Matching an Antibody to the Surface of an Archaeal Receiver Protein

A surface that mixes exposed hydrocarbon with charged groups poses two problems for a binder. Nonpolar side chains need a close-fitting cover, while polar ones need partners to replace the water they lose. The site considered here, on a response regulator receiver protein from Archaea, presents both kinds across its helices and loops. The binder is an antibody Fv. All structures and outcomes below come from computation, and none has been checked at the bench.

Target sequence: MKVLVVDDAPFILRALRDSLEARGFEIHEAQSGEEALSAYRDIRPDVVLMDILMPGMNGISVTREIMNIDPSANIIVITAIGKPGLEKECMDAGAKGFILKPFRMRDLLDLIDSLGKGR

Starting antibody: VH: EVQLVQSGAEVKKPGSSVKVSCKASGGIFSWQVISWVRQAPGQGLEWMGGILPGFDSVNYAQKFQGRVTITADESTSTAYMELSSLRSEDTAVYYCARDSLLKGPNSEISWGQGTLVTVSS VL: NFMLTQPHSVSESPGKTVTISCTRSSGSIGSDYVYWYQQRPGSAPTTVIYRNSNRPSGVPDRFSGSIDSSSNSASLTISGLKTEDEADYYCQSYDRSARSYVFGGGTKLTVL

Backbone model:
């Protein structure tokens, strides 16, 4: 299973890569919205882990653009922003999962597994 | 409300090692990046490396690769920086700085008070 | 690998406005967040701007940060200068290829 991790925080990218590769996932990284769009086109990952808060293009906008490229895309939004209505906004943009930071790796893995089964 | 408290000043001989501590209070320690930044007398700020404790994720600046070791103890909410093979040019104030990966009013970088390390014969 | 270039020093009179530039040598300034730190003599740095343009609690609104993609630079602007603003100021960003944080060389602000 190919996973694209989109986050501008280098320490979180490394941590997610290490944890997910240990479980047999093929991990690809992007540190910006534009890099994520390019990577999506090239890799066509099975799942995208999408942070919202990034310099330049935010993760909600990137989610919409990926859905324009591939309406079947499996995107899980990962964010520290817990404002009312944010989850709905992400789901309306085409996300299929939503998780708040801080999260347990087990909860993230359960979301990834649920999308893999529905694909 | 978030505070970083560092260990006290040290005087070291060339060739020895120093280990500086940084105790964090407030926030969720496992989801905070603790960076180490030094400043030689009259000079600017220089990033040495950092750690994300909950994942044991460490990055080192290339200049310090092989001489610096950064660790963290979640049970005490304390990060450590050990610099080995000390030279006179390692005389500096060493700061820890904290960046939370959690977005909110406290998502800015906070700084410790600094630790003077003097390397002299 | 990129550098952040700041003017070595700037000066301005109390009550006036000063702008400190931070120019990125390669890659886009907008690719990675810019932070600004104030350091008074003998003190630890403190954050005055985070994530390009946000002020921490307790930082006066006369401090502002901005990004200019046409000049590939960030700017710290301080209006209504006070003598207490006299300090060294550093910009900082992240270098993805080197997996390292990069500081500008620092700017000494003198309030005359």
């Amino acid at each position: 299973m190919k996973v694209l991790v989109v986050d501008d925080a280098p320490f979180i990218l490394r941590a997610l890569r290490d944890s997910l590769e240990a479980r047999g996932f093929e991990i690809h990284e992007a540190q910006s919205g534009e890099e994520a769009l390019s990577a999506y086109r090239d890799i066509r990952p099975d799942v995208v882990l999408m942070d919202i808060l990034m310099p330049g293009m935010n993760g909600i906008s990137v989610t919409r653009e990926i859905m324009n490229i591939d309406p079947s895309a499996n995107i899980i939004v990962i964010t520290a922003i817990g404002k009312p209505g944010l989850e709905k906004e992400c789901m309306d943009a085409g996300a299929k999962g939503f998780i708040l930071k801080p999260f347990r790796m087990r909860d993230l893995l359960d979301l990834i597994d649920s999308l893999g089964k529905g694909r | 409300e978030v505070q970083l408290v560092q260990s006290g000043a040290e005087v070291k001989k060339p060739g020895s090692s120093v280990k500086v501590s940084c105790k964090a209070s407030g926030g969720i320690f496992s989801w905070q990046v603790i960076s180490w930044v030094r400043q030689a007398p009259g000079q600017g700020l220089e990033w040495m490396g950092g750690i994300l404790p909950g994942f044991d994720s460490v990055n080192y600046a290339q200049k310090f690769q092989g001489r610096v070791t950064i660790t963290a103890d979640e049970s005490t909410s304390t990060a450590y920086m050990e610099l080995s093979s000390l030279r006179s040019e390692d005389t500096a104030v060493y700061y820890c700085a904290r960046d939370s990966l959690l977005k909110g009013p406290n998502s800015e970088i906070s700084w410790g008070q600094g630790t003077l390390v003097t390397v002299s014969s | 690998n990129f550098m952040l270039t700041q003017p070595h020093s700037v000066s301005e009179s109390p009550g006036k406005t000063v702008t400190i530039s931070c120019t990125r040598s390669s890659g886009s300034i907008g690719s990675d967040y810019v932070y600004w730190y104030q350091q008074r003599p003998g003190s630890a740095p403190t954050t005055v701007i985070y994530r390009n343009s946000n002020r921490p609690s307790g930082v006066p609104d006369r401090f502002s940060g901005s990004i200019d993609s046409s000049s590939n630079s960030a700017s710290l602007t301080i209006s209504g200068l006070k003598t207490e603003d006299e300090a060294d100021y550093y910009c900082q960003s992240y270098d993805r290829s080197a997996r390292s944080y990069v500081f500008g060389g620092g700017t000494k602000l003198t309030v005359l």

Heavy-chain and light-chain residues carry the prefixes H: and L:, and target residues have no prefix. Numbering runs sequentially along each chain and follows no antibody convention. Each mutant is made from the current lead, initially the starting antibody, and compared with it.

The substitution R to E at position L:99, in CDR-L3, makes predicted binding far stronger. The arginine sits close to the target's R14, placing two positive charges together, whereas glutamate forms salt bridges with the helix residues R14 and R17. Turning a repulsion into an attraction probably accounts for the gain, and this mutant becomes the current lead.

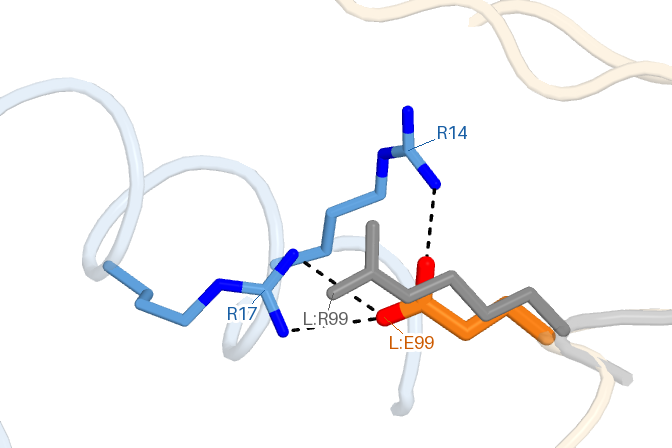
R to E at position L:99 beside R14 and R17, with the old side chain in gray, the new one in orange and target residues in blue. Dashes in these pictures mark polar contacts in a single prediction; the text follows the consensus of the predictions, so the two can differ.

With E to Q at position L:99, predicted binding is weaker. Glutamine has nearly the shape of glutamate and hydrogen bonds to R14, but it cannot form the salt bridges. L:Y33 also stops packing against D8. The comparison suggests that the negative charge itself is valuable, so L:E99 stays.

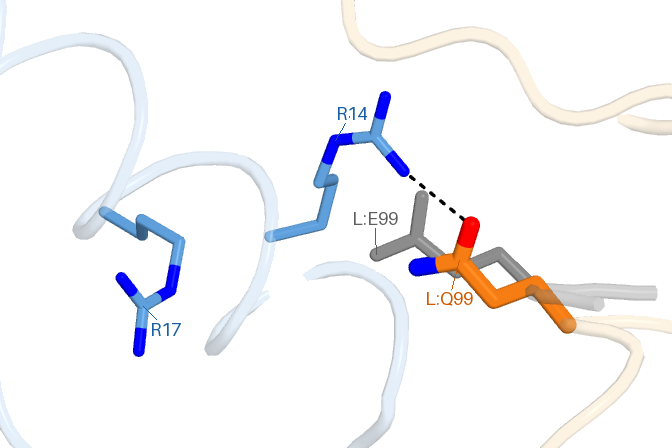
E to Q at position L:99, shown with target residues R14 and R17.

Changing V to A at position H:58, in CDR-H2, leaves predicted binding about the same. The valine hydrogen bonds to R14 through its backbone, while the alanine only grazes that residue. Neither this bond nor the branched side chain appears decisive, and the current lead keeps valine.

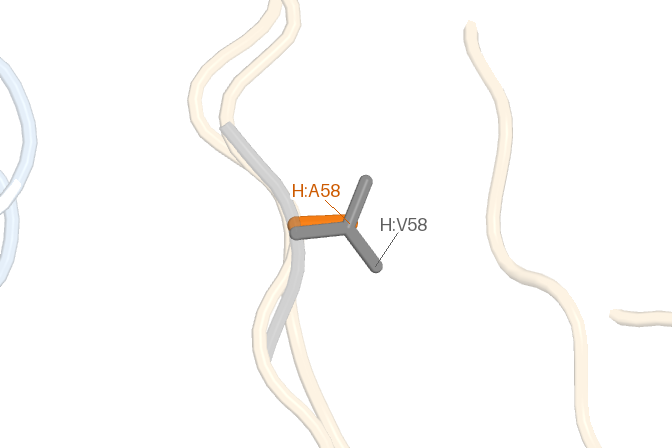
V to A at position H:58, with no target residue near enough to show.

In CDR-L1, D to N at position L:32 has little effect on predicted binding. Acid and amide both hydrogen bond to Q31, a neutral partner that requires no charge. Elsewhere, H:L52 and H:F55 gain contact with I12, while hydrogen bonds from L:Y33 to D8 and from L:R96 to Q31 disappear. The substitution is not kept.

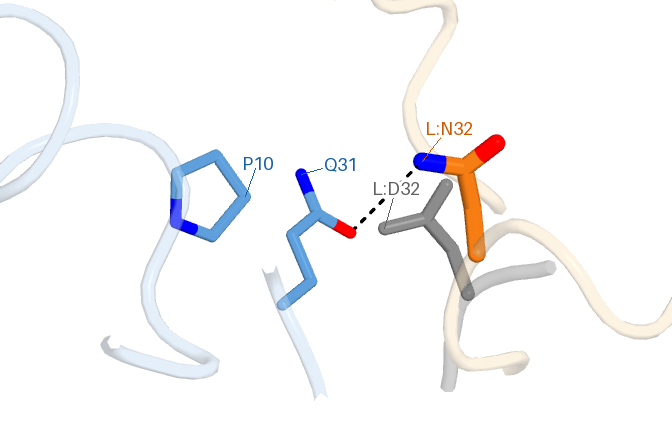
D to N at position L:32, shown with target residues P10 and Q31.

The mutant with V to F at position H:33, in CDR-H1, is predicted to bind about as well as the current lead. Either side chain rests against the target's F11, and in the mutant L:Y94 reaches F11 too. There seems to be room for an aromatic ring but no clear reward for it, so valine remains.

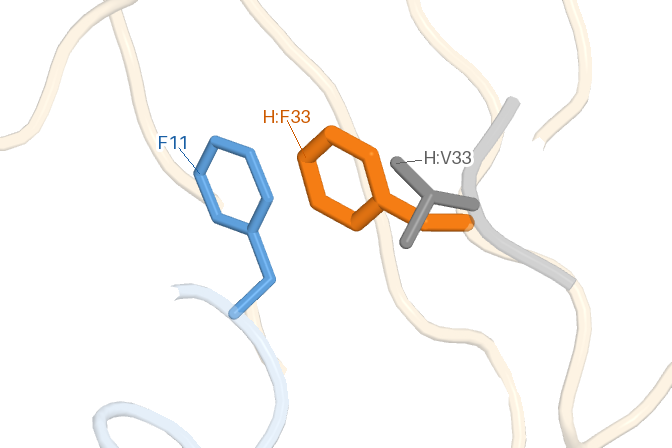
V to F at position H:33, next to target residue F11.

After R to E at position L:96, in CDR-L3, predicted binding is far weaker. The arginine lies against Q31, hydrogen bonds to it and forms a salt bridge with E35. The mutant cannot be placed reliably on the target, so its contacts are unknown. Repulsion from E35 is a reasonable inference, and arginine is retained.

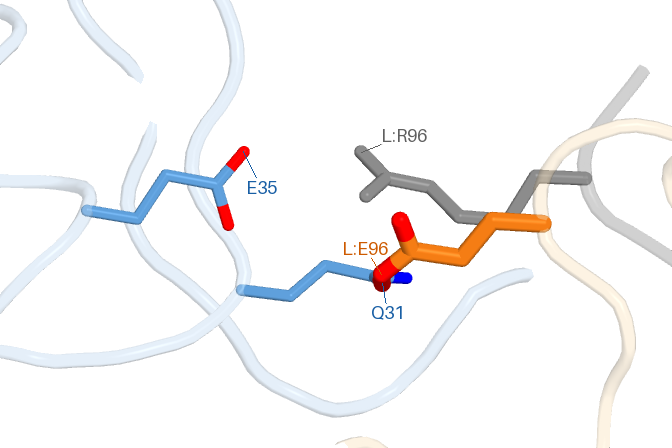
R to E at position L:96, shown with target residues Q31 and E35.

In CDR-H3, L to W at position H:102 weakens predicted binding. Leucine packs against the target loop residues A80 and K101, and tryptophan touches both of these as well as P102. The contacts alone do not explain the loss, although the rigid indole may fit these loops less comfortably. Leucine stays.

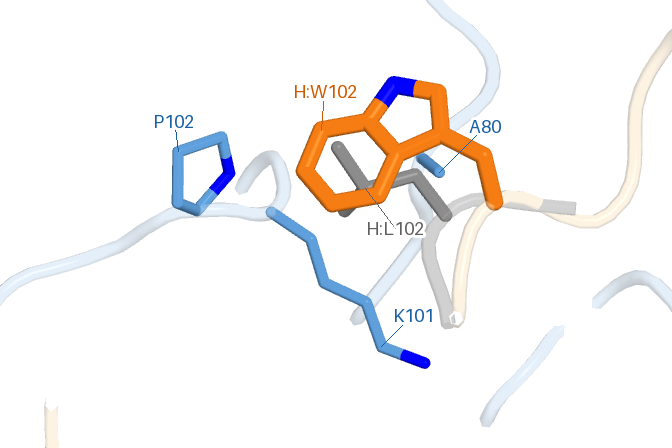
L to W at position H:102 among target residues A80, K101 and P102.

Substituting Y to H at position L:94, in CDR-L3, gives far weaker predicted binding. Tyrosine lies against P10, a familiar pairing of an aromatic ring with proline. No dependable arrangement emerges for the mutant, so it is only a conjecture that the smaller, more polar histidine covers P10 poorly. The current lead keeps tyrosine.

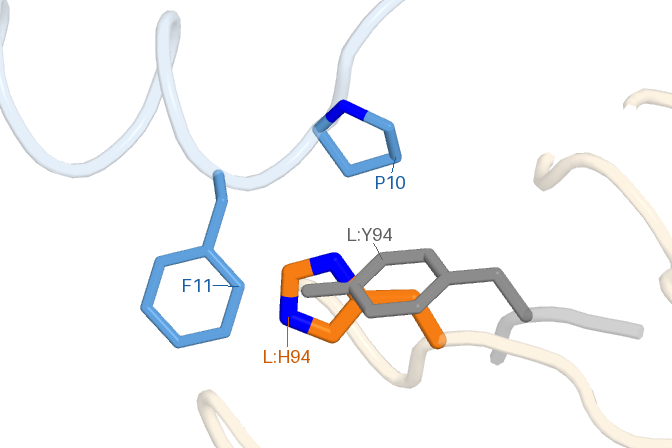
Y to H at position L:94, shown with target residues P10 and F11.

For F to V at position H:55, in CDR-H2, predicted binding is weaker. Both residues contact A15 on the target helix, so the partner is unchanged. The shorter valine presumably buries less nonpolar surface, and phenylalanine is retained.

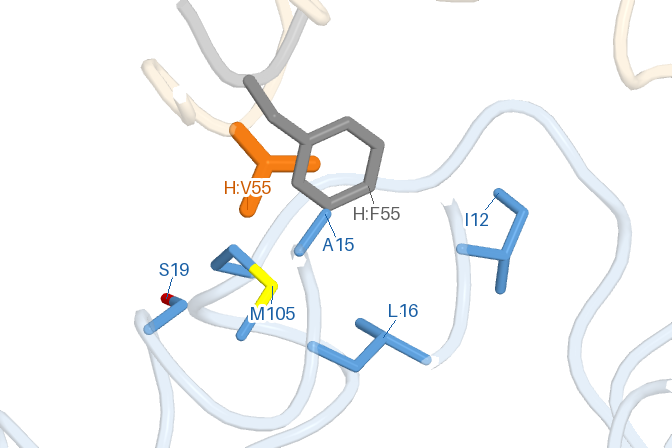
F to V at position H:55, with target residues I12, A15, L16, S19 and M105.

The substitution S to G at position H:30, in CDR-H1, strengthens predicted binding. Neither residue makes a lasting contact with the target, but H:F55 now packs against I12. Glycine allows backbone angles that serine disfavors and may help the neighboring loops settle, though the contacts do not establish this. The mutant becomes the current lead, carrying H:G30 with L:E99.

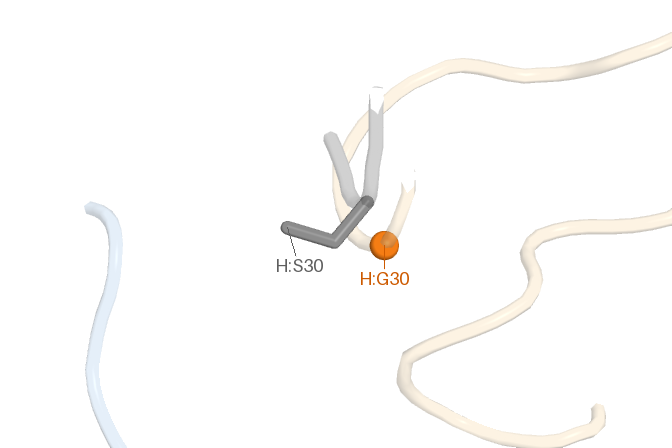
S to G at position H:30, with no target residue near enough to show.

On this background, D to N at position L:32 leaves predicted binding essentially unchanged. Both side chains merely brush Q31. L:Y33 trades its hydrogen bond to D8 for one to the backbone of M54, and R14 loses its backbone hydrogen bond from H:V58 and its packing against H:N59. Aspartate stays.

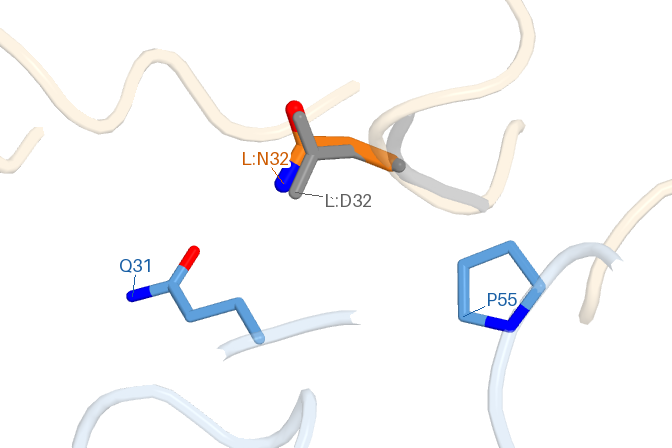
D to N at position L:32, shown with target residues Q31 and P55.

When F to V at position H:55 is made in the current lead, predicted binding is far weaker. The ring now spans I12, A15 and M105, of which valine keeps only M105. H:W47 and L:Y101 also lose contact with F11, and L:R96 loses its salt bridge to E35, despite gains elsewhere at P10 and R14. The penalty may be larger than before because the ring has more to cover in this background. Phenylalanine remains.

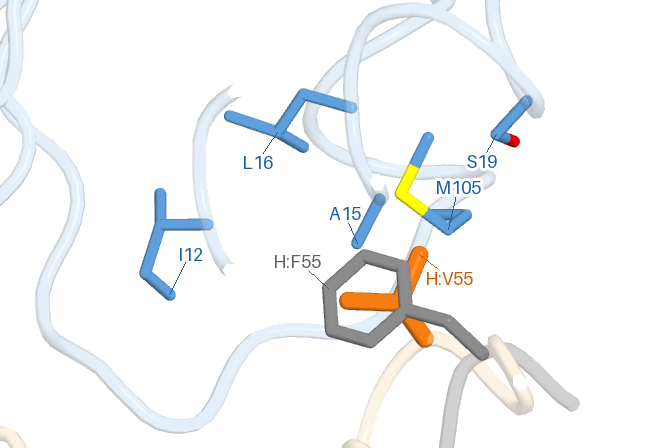
F to V at position H:55, viewed with target residues I12, A15, L16, S19 and M105.

Repeating R to E at position L:96 makes predicted binding far weaker. This time the mutant's contacts can be read: glutamate preserves the packing and hydrogen bond with Q31, but the salt bridge to E35 is gone. That points to charge as the likely cause, since an acid now sits where a base paired with the target's acid. Arginine is kept.

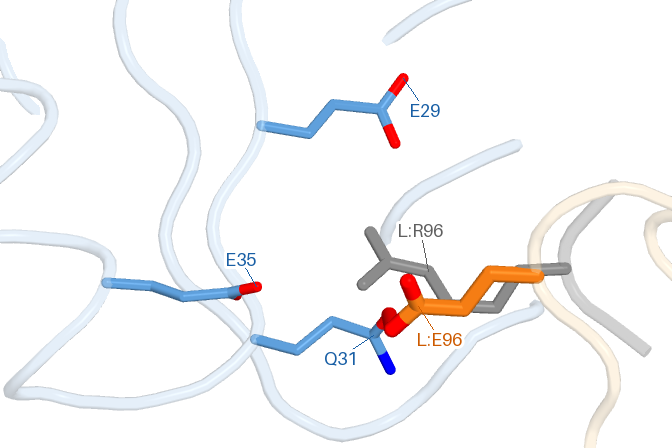
R to E at position L:96, shown with target residues E29, Q31 and E35.

With W to V at position H:31, in CDR-H1, predicted binding becomes much weaker. Tryptophan stretches from I12 on the helix to the loop residues K101, P102 and F103, whereas valine reaches only K101 and P102. H:F55 picks up F103, but H:L102 loses its contacts with K101 and P102. A broad ring seems necessary to bridge helix and loop, and tryptophan stays.

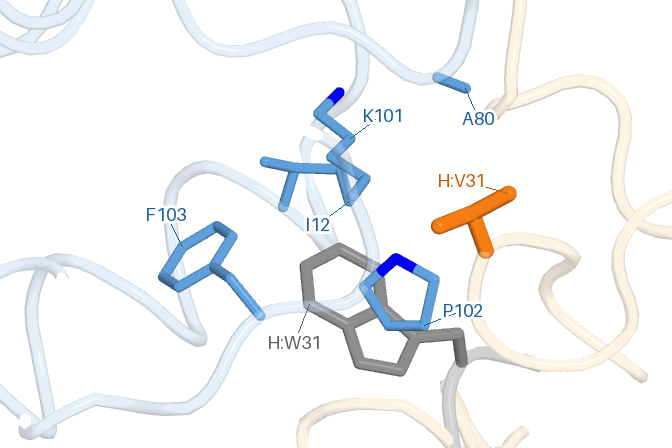
W to V at position H:31 among target residues I12, A80, K101, P102 and F103.

Changing S to D at position H:100, in CDR-H3, yields stronger predicted binding. Neither serine nor aspartate touches the target consistently, yet L:R51 gains a salt bridge with D8. The effect is probably indirect, perhaps through the positioning of the surrounding loops. This mutant becomes the current lead.

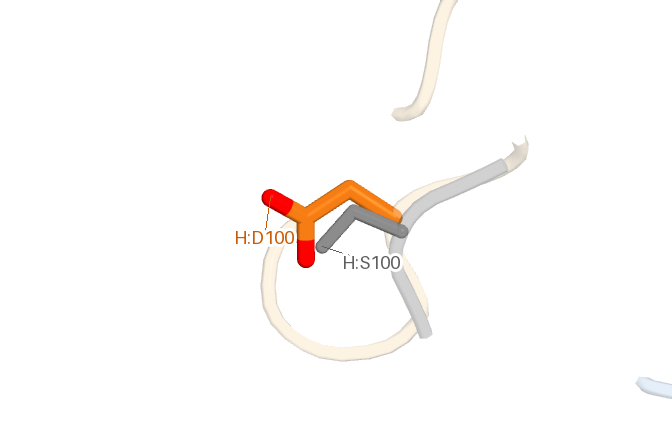
S to D at position H:100, with no target residue near enough to show.

Alongside H:D100, D to N at position L:32 makes no appreciable difference to predicted binding. Either residue hydrogen bonds to Q31, although L:R96 loses its own hydrogen bond to Q31 in the mutant. As in the earlier backgrounds, the charge at L:32 appears unimportant, and aspartate is left in place.

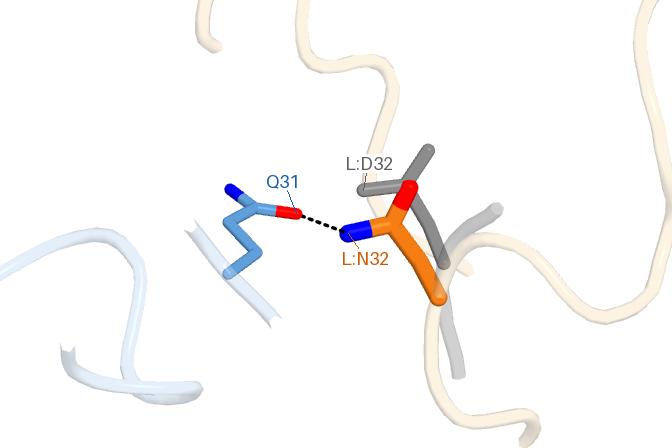
D to N at position L:32, next to target residue Q31.

The best design of the series therefore combines R to E at position L:99, S to G at position H:30 and S to D at position H:100. Its predicted binding is far stronger than that of the starting antibody, and its interface is modelled with confidence.

Final antibody: VH: EVQLVQSGAEVKKPGSSVKVSCKASGGIFGWQVISWVRQAPGQGLEWMGGILPGFDSVNYAQKFQGRVTITADESTSTAYMELSSLRSEDTAVYYCARDDLLKGPNSEISWGQGTLVTVSS VL: NFMLTQPHSVSESPGKTVTISCTRSSGSIGSDYVYWYQQRPGSAPTTVIYRNSNRPSGVPDRFSGSIDSSSNSASLTISGLKTEDEADYYCQSYDRSAESYVFGGGTKLTVL

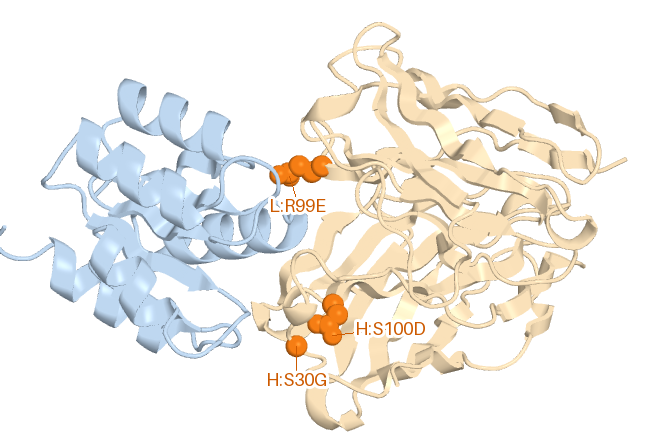
The whole final complex, with the target in pale blue, the antibody in pale orange and the side chains that differ from the start as orange spheres.

For this target, the predictions favor aromatic cover over the nonpolar patch. H:W31 bridges I12 and the loop from K101 to F103, H:F55 spans I12, A15 and M105, and L:Y94 rests on P10. Valine at either heavy-chain position, or histidine at L:94, is best avoided. Extra bulk is not rewarded everywhere, however: leucine is preferred to tryptophan at H:102, and valine serves as well as phenylalanine against F11 at H:33.

Around that patch, the predictions favor complementary charges, with an acid at L:99 facing R14 and R17 and an arginine at L:96 facing E35. A like charge at either place is heavily penalized, whereas L:32, beside the neutral Q31, accepts an acid or an amide. Just outside the contact surface, glycine at H:30 and aspartate at H:100 are each favored over serine, apparently because they help other residues meet the target.